The target, a Zn peptidase from Bacillota: MKELIHQLVRKYRTNCPFDIAKALGIHIRYCDLGSTTKGLYYHKLRRRFIVIHNGLTPEWERFVCAHELGHDRLHKGISRFFMEEHSYFSSGKFEQQANRFAVLLLSAGNPPLADETLDHYLPRIGLPKETALFFDHKTEQ

The starting design, a 79-residue minibinder: PSKKEVKRIAKKALKELEKKFQALAKKGLTPDQFLGAMFQEMMAMLKDLRDNHGISEDDLEDIGQDALDIAFDVFEANQ

The predicted pose of the binder on its target:
């Protein structure tokens, strides 16, 4: 997974998931997805969409966009919802991979400092505190 | 429900869902409002199938994919 992130960042000269998605021809839309869904990824034939819930903080919008982009890169041809409760379209394996993709992309080029805890690191790089669960402590700390 | 009953229930539910999507297309909504309204109808349908028809999570995933296909077909047809 780290090699894929490195190739994406190098190719598009950014770790911004919105810029990468646009360069890939993925449509980004914002709408009310209700209280249980933060985003979704749709792919059929040549049509690809990332839909982001319109009530999110900027940090959550970035994470959700990166998470759904992870579905495009890792799970091509499969539509997925990003849902906190995992009630309808959850695959624990696929969602875990997309979460890991998101934190690796968004942390690319800005690793933790030597003694930095996740409590300090995540706000510094603009990630929600809840994404601490998706970091591999052995790899970066 | 049996595999045959799931297919029958799903076919009827998806047909009714598409009718609701077509009605939403006529309300003069913005594209984002239209997409959000279709998503709400889809989630209501999936909840009803789970709660009132006992349809499994695996079958709901398949039905949900069909519902998304309908939603984005209707969405793009009305752009």
């Amino acid at each position: 997974m780290k090699e894929l992130i490195h190739q994406l960042v190098r190719k598009y000269r950014t770790n911004c998931p919105f810029d990468i998605a646009k360069a890939l021809g993925i449509h980004i839309r914002y709408c009310d997805l209700g209280s249980t869904t933060k985003g979704l990824y749709y792919h059929k034939l040549r049509r690809r969409f990332i839909v982001i819930h319109n009530g999110l903080t900027p940090e959550w919008e970035r994470f959700v966009c990166a998470h759904e982009l992870g579905h495009d890169r890792l799970h091509k041809g499969i539509s997925r919802f990003f849902m906190e409760e995992h009630s309808y379209f959850s695959s624990g394996k696929f969602e875990q991979q997309a979460n890991r993709f998101a934190v690796l992309l968004l942390s690319a080029g800005n690793p933790p400092l030597a003694d930095e805890t996740l409590d300090h690191y995540l706000p510094r790089i603009g990630l929600p505190k809840e994404t601490a669960l998706f970091f591999d402590h052995k790899t970066e700390q | 429900p049996s595999k045959k009953e799931v297919k029958r229930i799903a076919k009827k539910a998806l047909k009714e869902l598409e009718k609701k999507f077509q009605a939403l297309a006529k309300k003069g909504l913005t594209p984002d409002q239209f997409l959000g309204a279709m998503f709400q109808e889809m989630m209501a349908m999936l909840k009803d199938l789970r709660d009132n028809h006992g349809i499994s999570e695996d079958d709901l995933e398949d039905i949900g994919q069909d519902a998304l296909d309908i939603a984005f077909d209707v969405f793009e047809a009305n752009q």

The target's site combined a strand surface with neighboring loops. The strands presented hydrophobic and aromatic residues (L40, Y42, F49, V51) alongside basic ones (R29, K44, R47), while the loops contributed L33, T37, F81, Y88 and F89. The binder faced this surface with its second and third helices. All structures and binding effects described here were computed, and none was measured. Each variant was compared with the parent, the best design up to that point; replacements always refer to the binder.

The first variant was L35F/G36A/Q40F, all in helix 2. Binder L35 had rested against target R29, C31 and V51, G36 had grazed target C31 and D32, and Q40 had hydrogen-bonded to the backbone of target D32. The variant ranked far lower, with no reliable binding pose. All three side chains grew, so crowding was a plausible cause, and phenylalanine could not have supplied the glutamine's hydrogen bond.

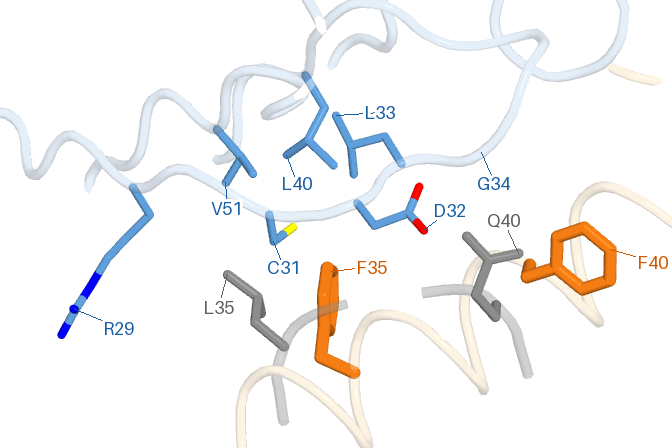
L35F and Q40F laid onto the parent's pose near target C31, D32 and V51, with old side chains gray, new ones orange and target residues blue. The close-ups each come from a single predicted structure, whose polar contacts are dashed; a bond that most other predictions lack is treated as absent in the text.

In P31A/D69E, the binder's proline had made no lasting contact, whereas D69 had formed a hydrogen bond with target Y42 and a salt bridge with target K44. Predicted affinity was lower. A31 only brushed target R29, and E69 kept the salt bridge but lost the hydrogen bond. One extra methylene may have placed the carboxylate poorly for serving both partners.

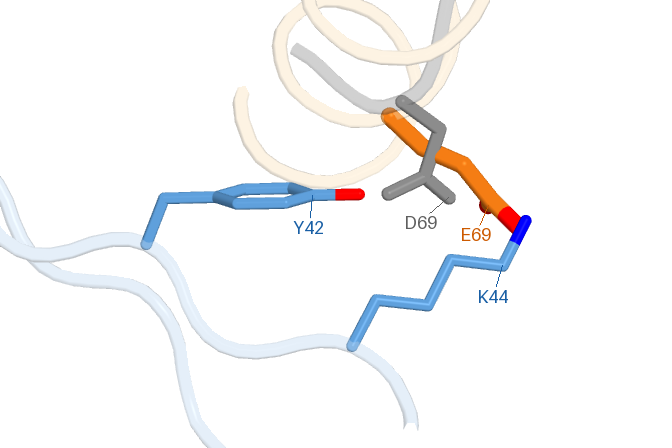
D69E beside target Y42 and K44.

Next came F39Y/R50S/A71I. Binder F39 had sat against target L33, T37 and L40, R50 had hydrogen-bonded to target Y88, and A71 had no steady partner. This variant outperformed the parent in silico and replaced it. Y39 preserved the ring's contacts and added a hydrogen bond to target T37, while S50 and I71 made no stable contact. A hydroxyl meeting a polar group within a hydrophobic patch offered the likeliest explanation, although the three replacements were not separated.

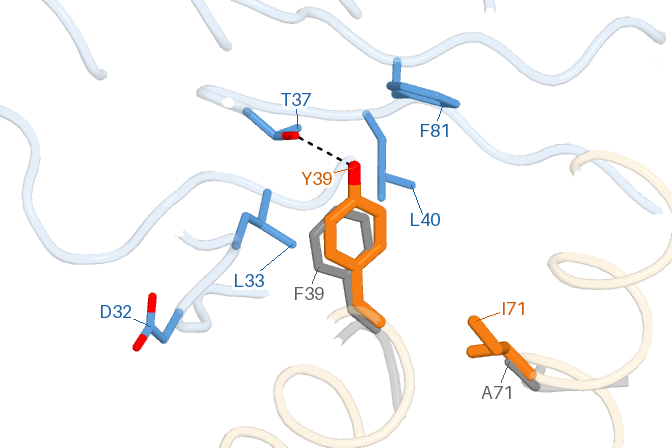
F39Y and A71I, with target L33, T37 and L40.

K47E/E76K reversed two charges. Binder K47 had lightly touched target Y88, and E76 had formed a salt bridge with target R47. The result was a large predicted loss, and no dependable pose emerged. Lysine at 76 would have faced a positively charged arginine, which suggested repulsion, though E47 may also have contributed.

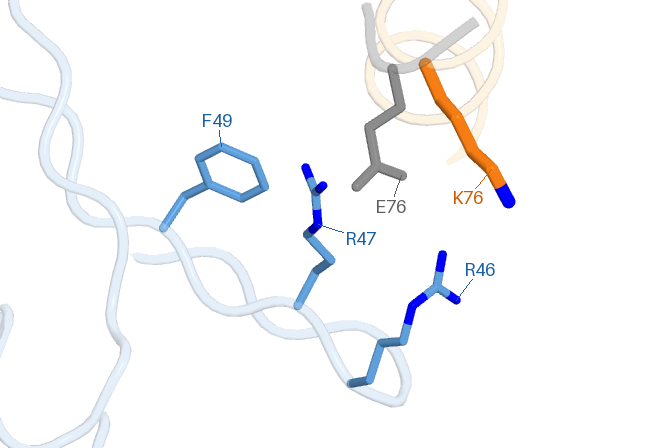
E76K laid onto the parent's pose near target R46, R47 and F49.

D32W/E61V removed two acids. In this parent, binder D32 paired with target R29 and lay against target Y30, while E61 paired with target R80 and contacted target F89. The variant came out far behind in the prediction and could not be placed reliably. Neither new side chain could form a salt bridge, and tryptophan may have been too bulky for the aspartate's space.

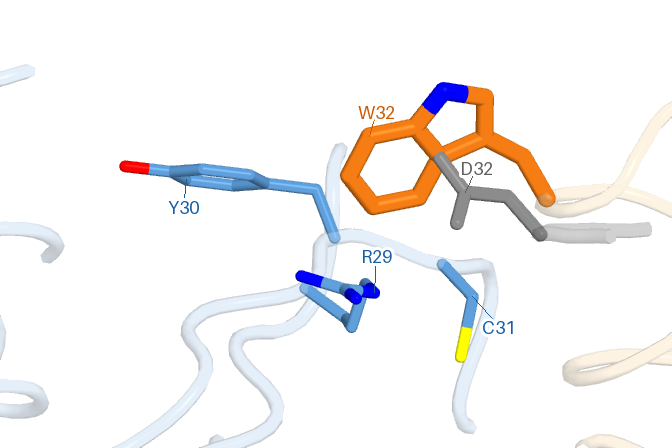
D32W beside target R29, Y30 and C31.

E57K/V74M altered two peripheral positions of the binder: E57 had only skimmed target S87 and Y88, and V74 had no regular contact. Predicted affinity was higher, and this became the parent, retaining F39Y/R50S/A71I. K57 just reached target F89, M74 stayed out of the interface, and binder F75 gained a contact with target F49. A small adjustment of helix 3 was possible, but the contacts did not clearly explain the gain.

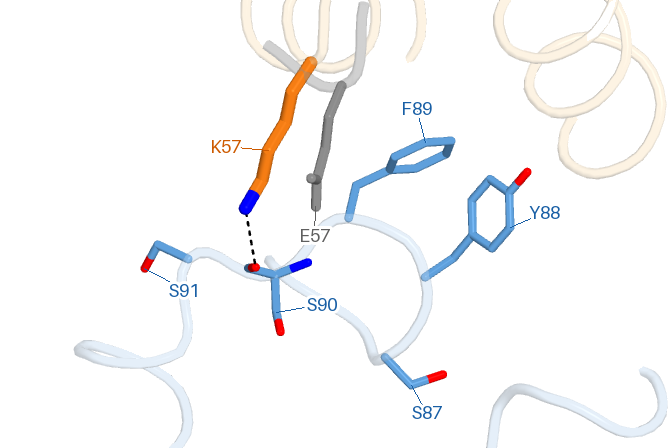
E57K near target S87, Y88 and F89.

Y39M/K47A/F72L changed three contacting residues. Binder Y39 had engaged target L33, T37 and L40, K47 now leaned on target Y88, and F72 covered target L40, Y42, F49 and V51. The variant ranked far lower and yielded no trustworthy pose. Exchanging both rings for aliphatic side chains probably left the hydrophobic surface poorly filled, and methionine lacked the hydroxyl that had met target T37.

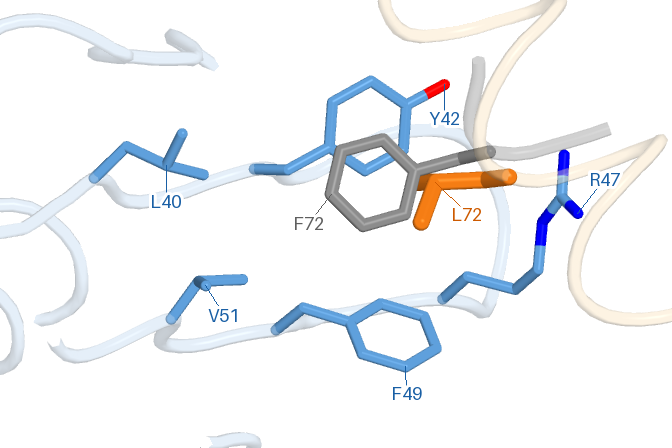
F72L among target L40, Y42, F49 and V51.

In Q22E/A67G/E76L, only binder E76 had been steadily engaged, lying against target R47 and F49 and forming a salt bridge with the arginine. The ranking was essentially unchanged, so the parent stayed. L76 still contacted target R47, and E22 and G67 remained unengaged. Elsewhere, binder K57 gained a salt bridge with target E84, L46 moved from target F89 to M83, and binder K47 left target Y88. The ion pair at 76 appeared dispensable, though these shifts could have masked a cost.

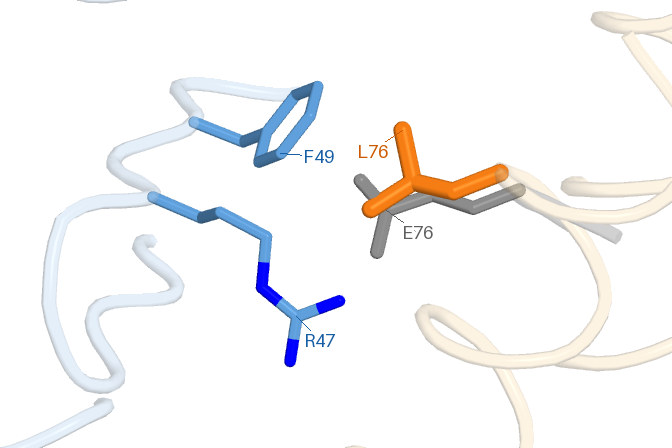
E76L beside target R47 and F49.

H53Y/E76L combined the same replacement of the salt-bridging glutamate with one at a histidine that had no steady target partner. It came out level in the prediction. Y53 found no partner either, L76 lay against target R47, and binder F72 lost its contact with target V51. Nonpolar contact with the arginine's long side chain may have been an adequate substitute for the ion pair.

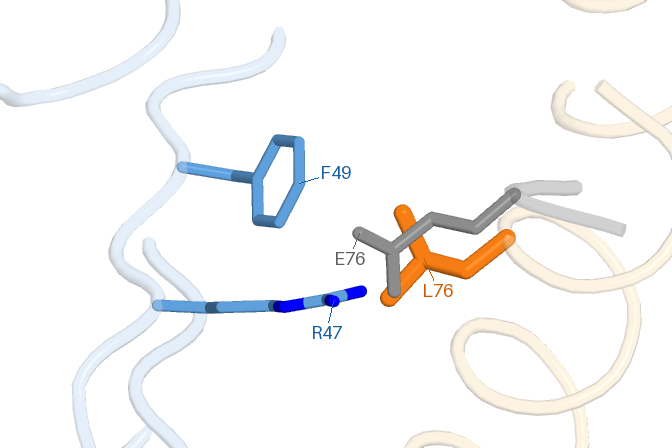
E76L with target R47 and F49.

Y39F/G64D/F72S involved binder Y39, hydrogen-bonded to target T37, the unengaged G64, and F72, which spanned the hydrophobic strand surface. Predicted affinity was far lower, and the pose shifted. F39 contacted target L33, L40 and V51 without the hydrogen bond, D64 grazed target F89, and S72 touched only target K44. Binder D73 gained a salt bridge with that lysine, but D32, L35 and K47 all lost contacts. Since phenylalanine at 39 had worked in the starting pose, the missing ring at 72 was the stronger suspect.

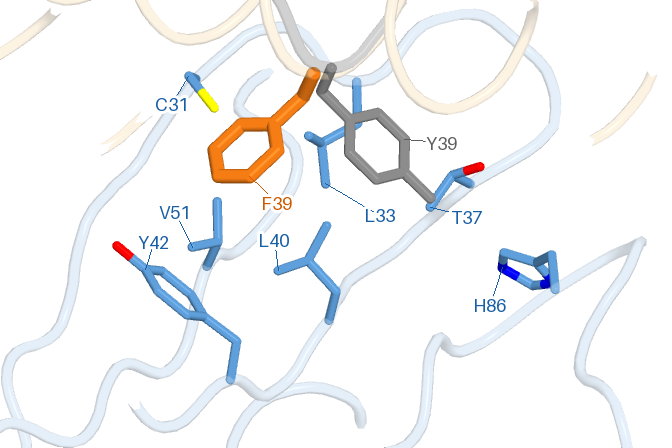
Y39F near target L33, T37, L40 and V51.

K57E/F72L restored the original glutamate where binder K57 had brushed target F89, and replaced the ring that covered target L40, Y42, F49 and V51. It underperformed badly in silico, with no credible pose. Earlier parents had docked with E57, so the leucine was probably responsible. It was hydrophobic, but apparently lacked the broad, flat face that this patch favored.

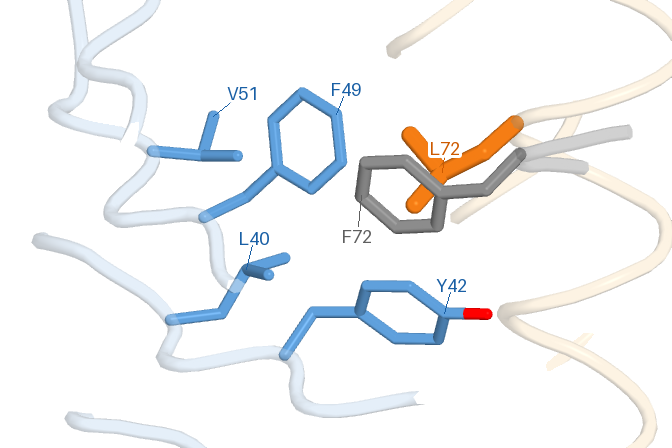
F72L with target L40, Y42, F49 and V51.

In H53Y/E61Q/Q65K, binder H53 had been unengaged, E61 by now only grazed target F89, and Q65 had rested on target F81. Predicted affinity was about the same. Q61 settled against target F89, while Y53 and K65 had no lasting contact. Binder M43 gained target M83, and binder K47 lost target Y88. The loop region seemed able to trade one modest contact for another.

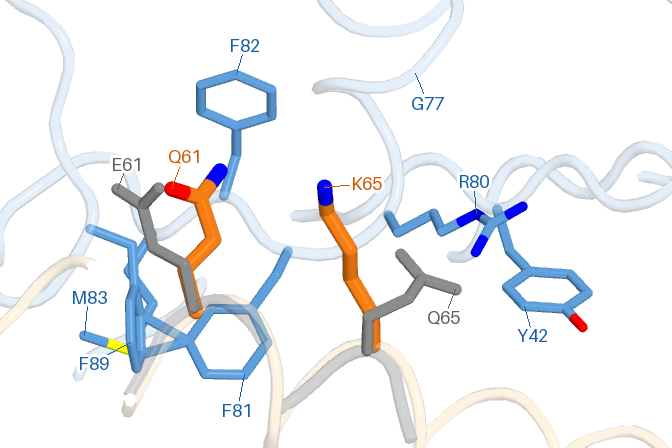
Q65K and E61Q near target R80, F81 and F89.

S50K/E76L replaced a binder serine that had skimmed target Y88, together with the glutamate paired with target R47. The variant ranked alongside the parent. K50 lay against target Y88 as binder K47 withdrew from it, M43 gained target M83, and L76 contacted both target R47 and F49. One lysine seemed simply to have taken over from another.

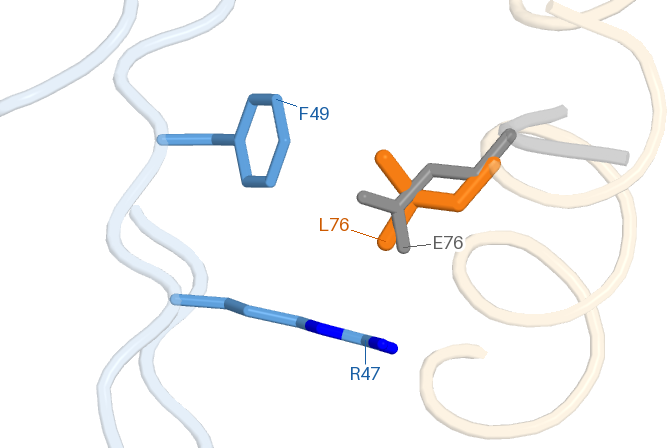
E76L next to target R47 and F49.

L35Y/K47Q changed binder L35, nestled against target C31 and V51, and K47, which contacted target Y88. A large predicted loss followed, and no reliable pose was found. Other variants had lost the contact at 47 without penalty, which pointed toward position 35. As with L35F, an aromatic ring may have been too large there, although neither replacement was tested alone.

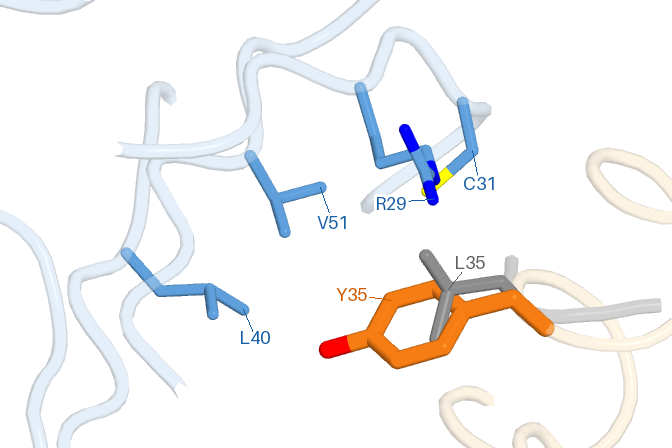
L35Y near target R29, C31, L40 and V51.

In L60D/E61R/E76A, binder L60 had rested on target F89, E61 had brushed the same ring, and E76 had paired with target R47. There was no clear predicted gain or loss. D60 hydrogen-bonded to target Y88, R61 lay against target F89, and A76 scarcely reached target R47. Binder Y39 and M42 picked up target F82 and Q65 reached target R80, while binder K47 left target Y88. New loop contacts may have offset what was given up.

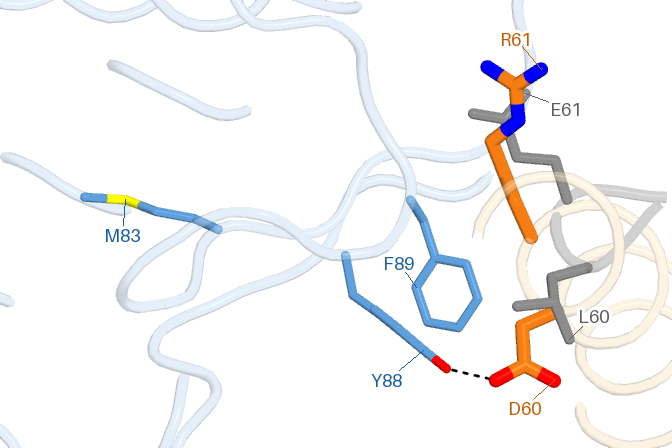
E61R and L60D near target M83, Y88 and F89.

D69Y/Q79R replaced the binder aspartate that linked target Y42 and K44, and the terminal glutamine, which had grazed target R29. The variant came out behind in the prediction. Y69 touched both former partners but made neither the hydrogen bond nor the salt bridge. R79 brought a positive charge close to target R29, and binder E76 lost its salt bridge. Both lost polar pairing and repulsion were plausible causes.

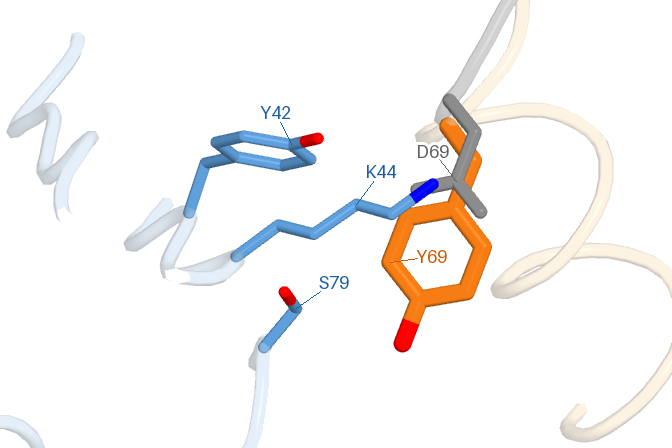
D69Y beside target Y42, K44 and S79.

The best design overall carried F39Y/R50S/E57K/A71I/V74M. It ranked far higher than the starting design, and its interface was predicted with confidence.

Its sequence: PSKKEVKRIAKKALKELEKKFQALAKKGLTPDQFLGAMYQEMMAMLKDLSDNHGISKDDLEDIGQDALDIIFDMFEANQ

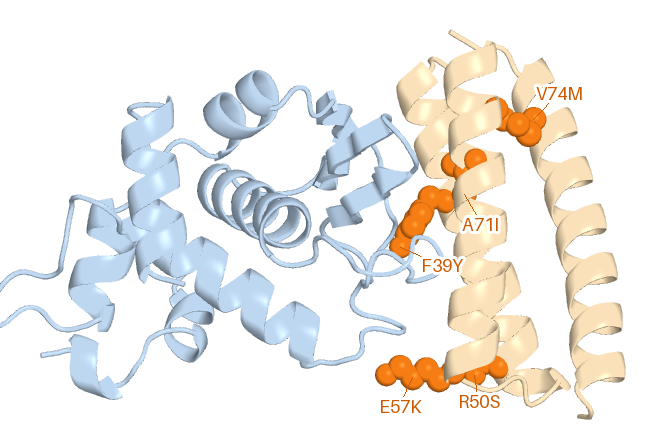
The final complex, with the target pale blue, the binder pale orange and side chains that differ from the start as orange spheres.

Taken together, the predictions favored two aromatic anchors on the binder: phenylalanine at 72 over target L40, Y42, F49 and V51, and tyrosine at 39 against target L33 and L40, with its hydroxyl reaching target T37. They also favored leucine at 35 beside target C31 and V51, glutamine at 40 for the backbone of target D32, and a short acid at 69 between target Y42 and K44. Binder D32, D73 and E76 complemented the basic strand residues, although leucine or alanine was tolerated at 76. Binder positions 50, 60, 61 and 65, facing the target's loops, accepted varied side chains.

Because replacements came in groups, these preferences remained inferences. The predictions argued against smaller side chains at 72, bulky rings at 32, 35 or 40, a longer or uncharged residue at 69, and positive charges facing target R29 or R47.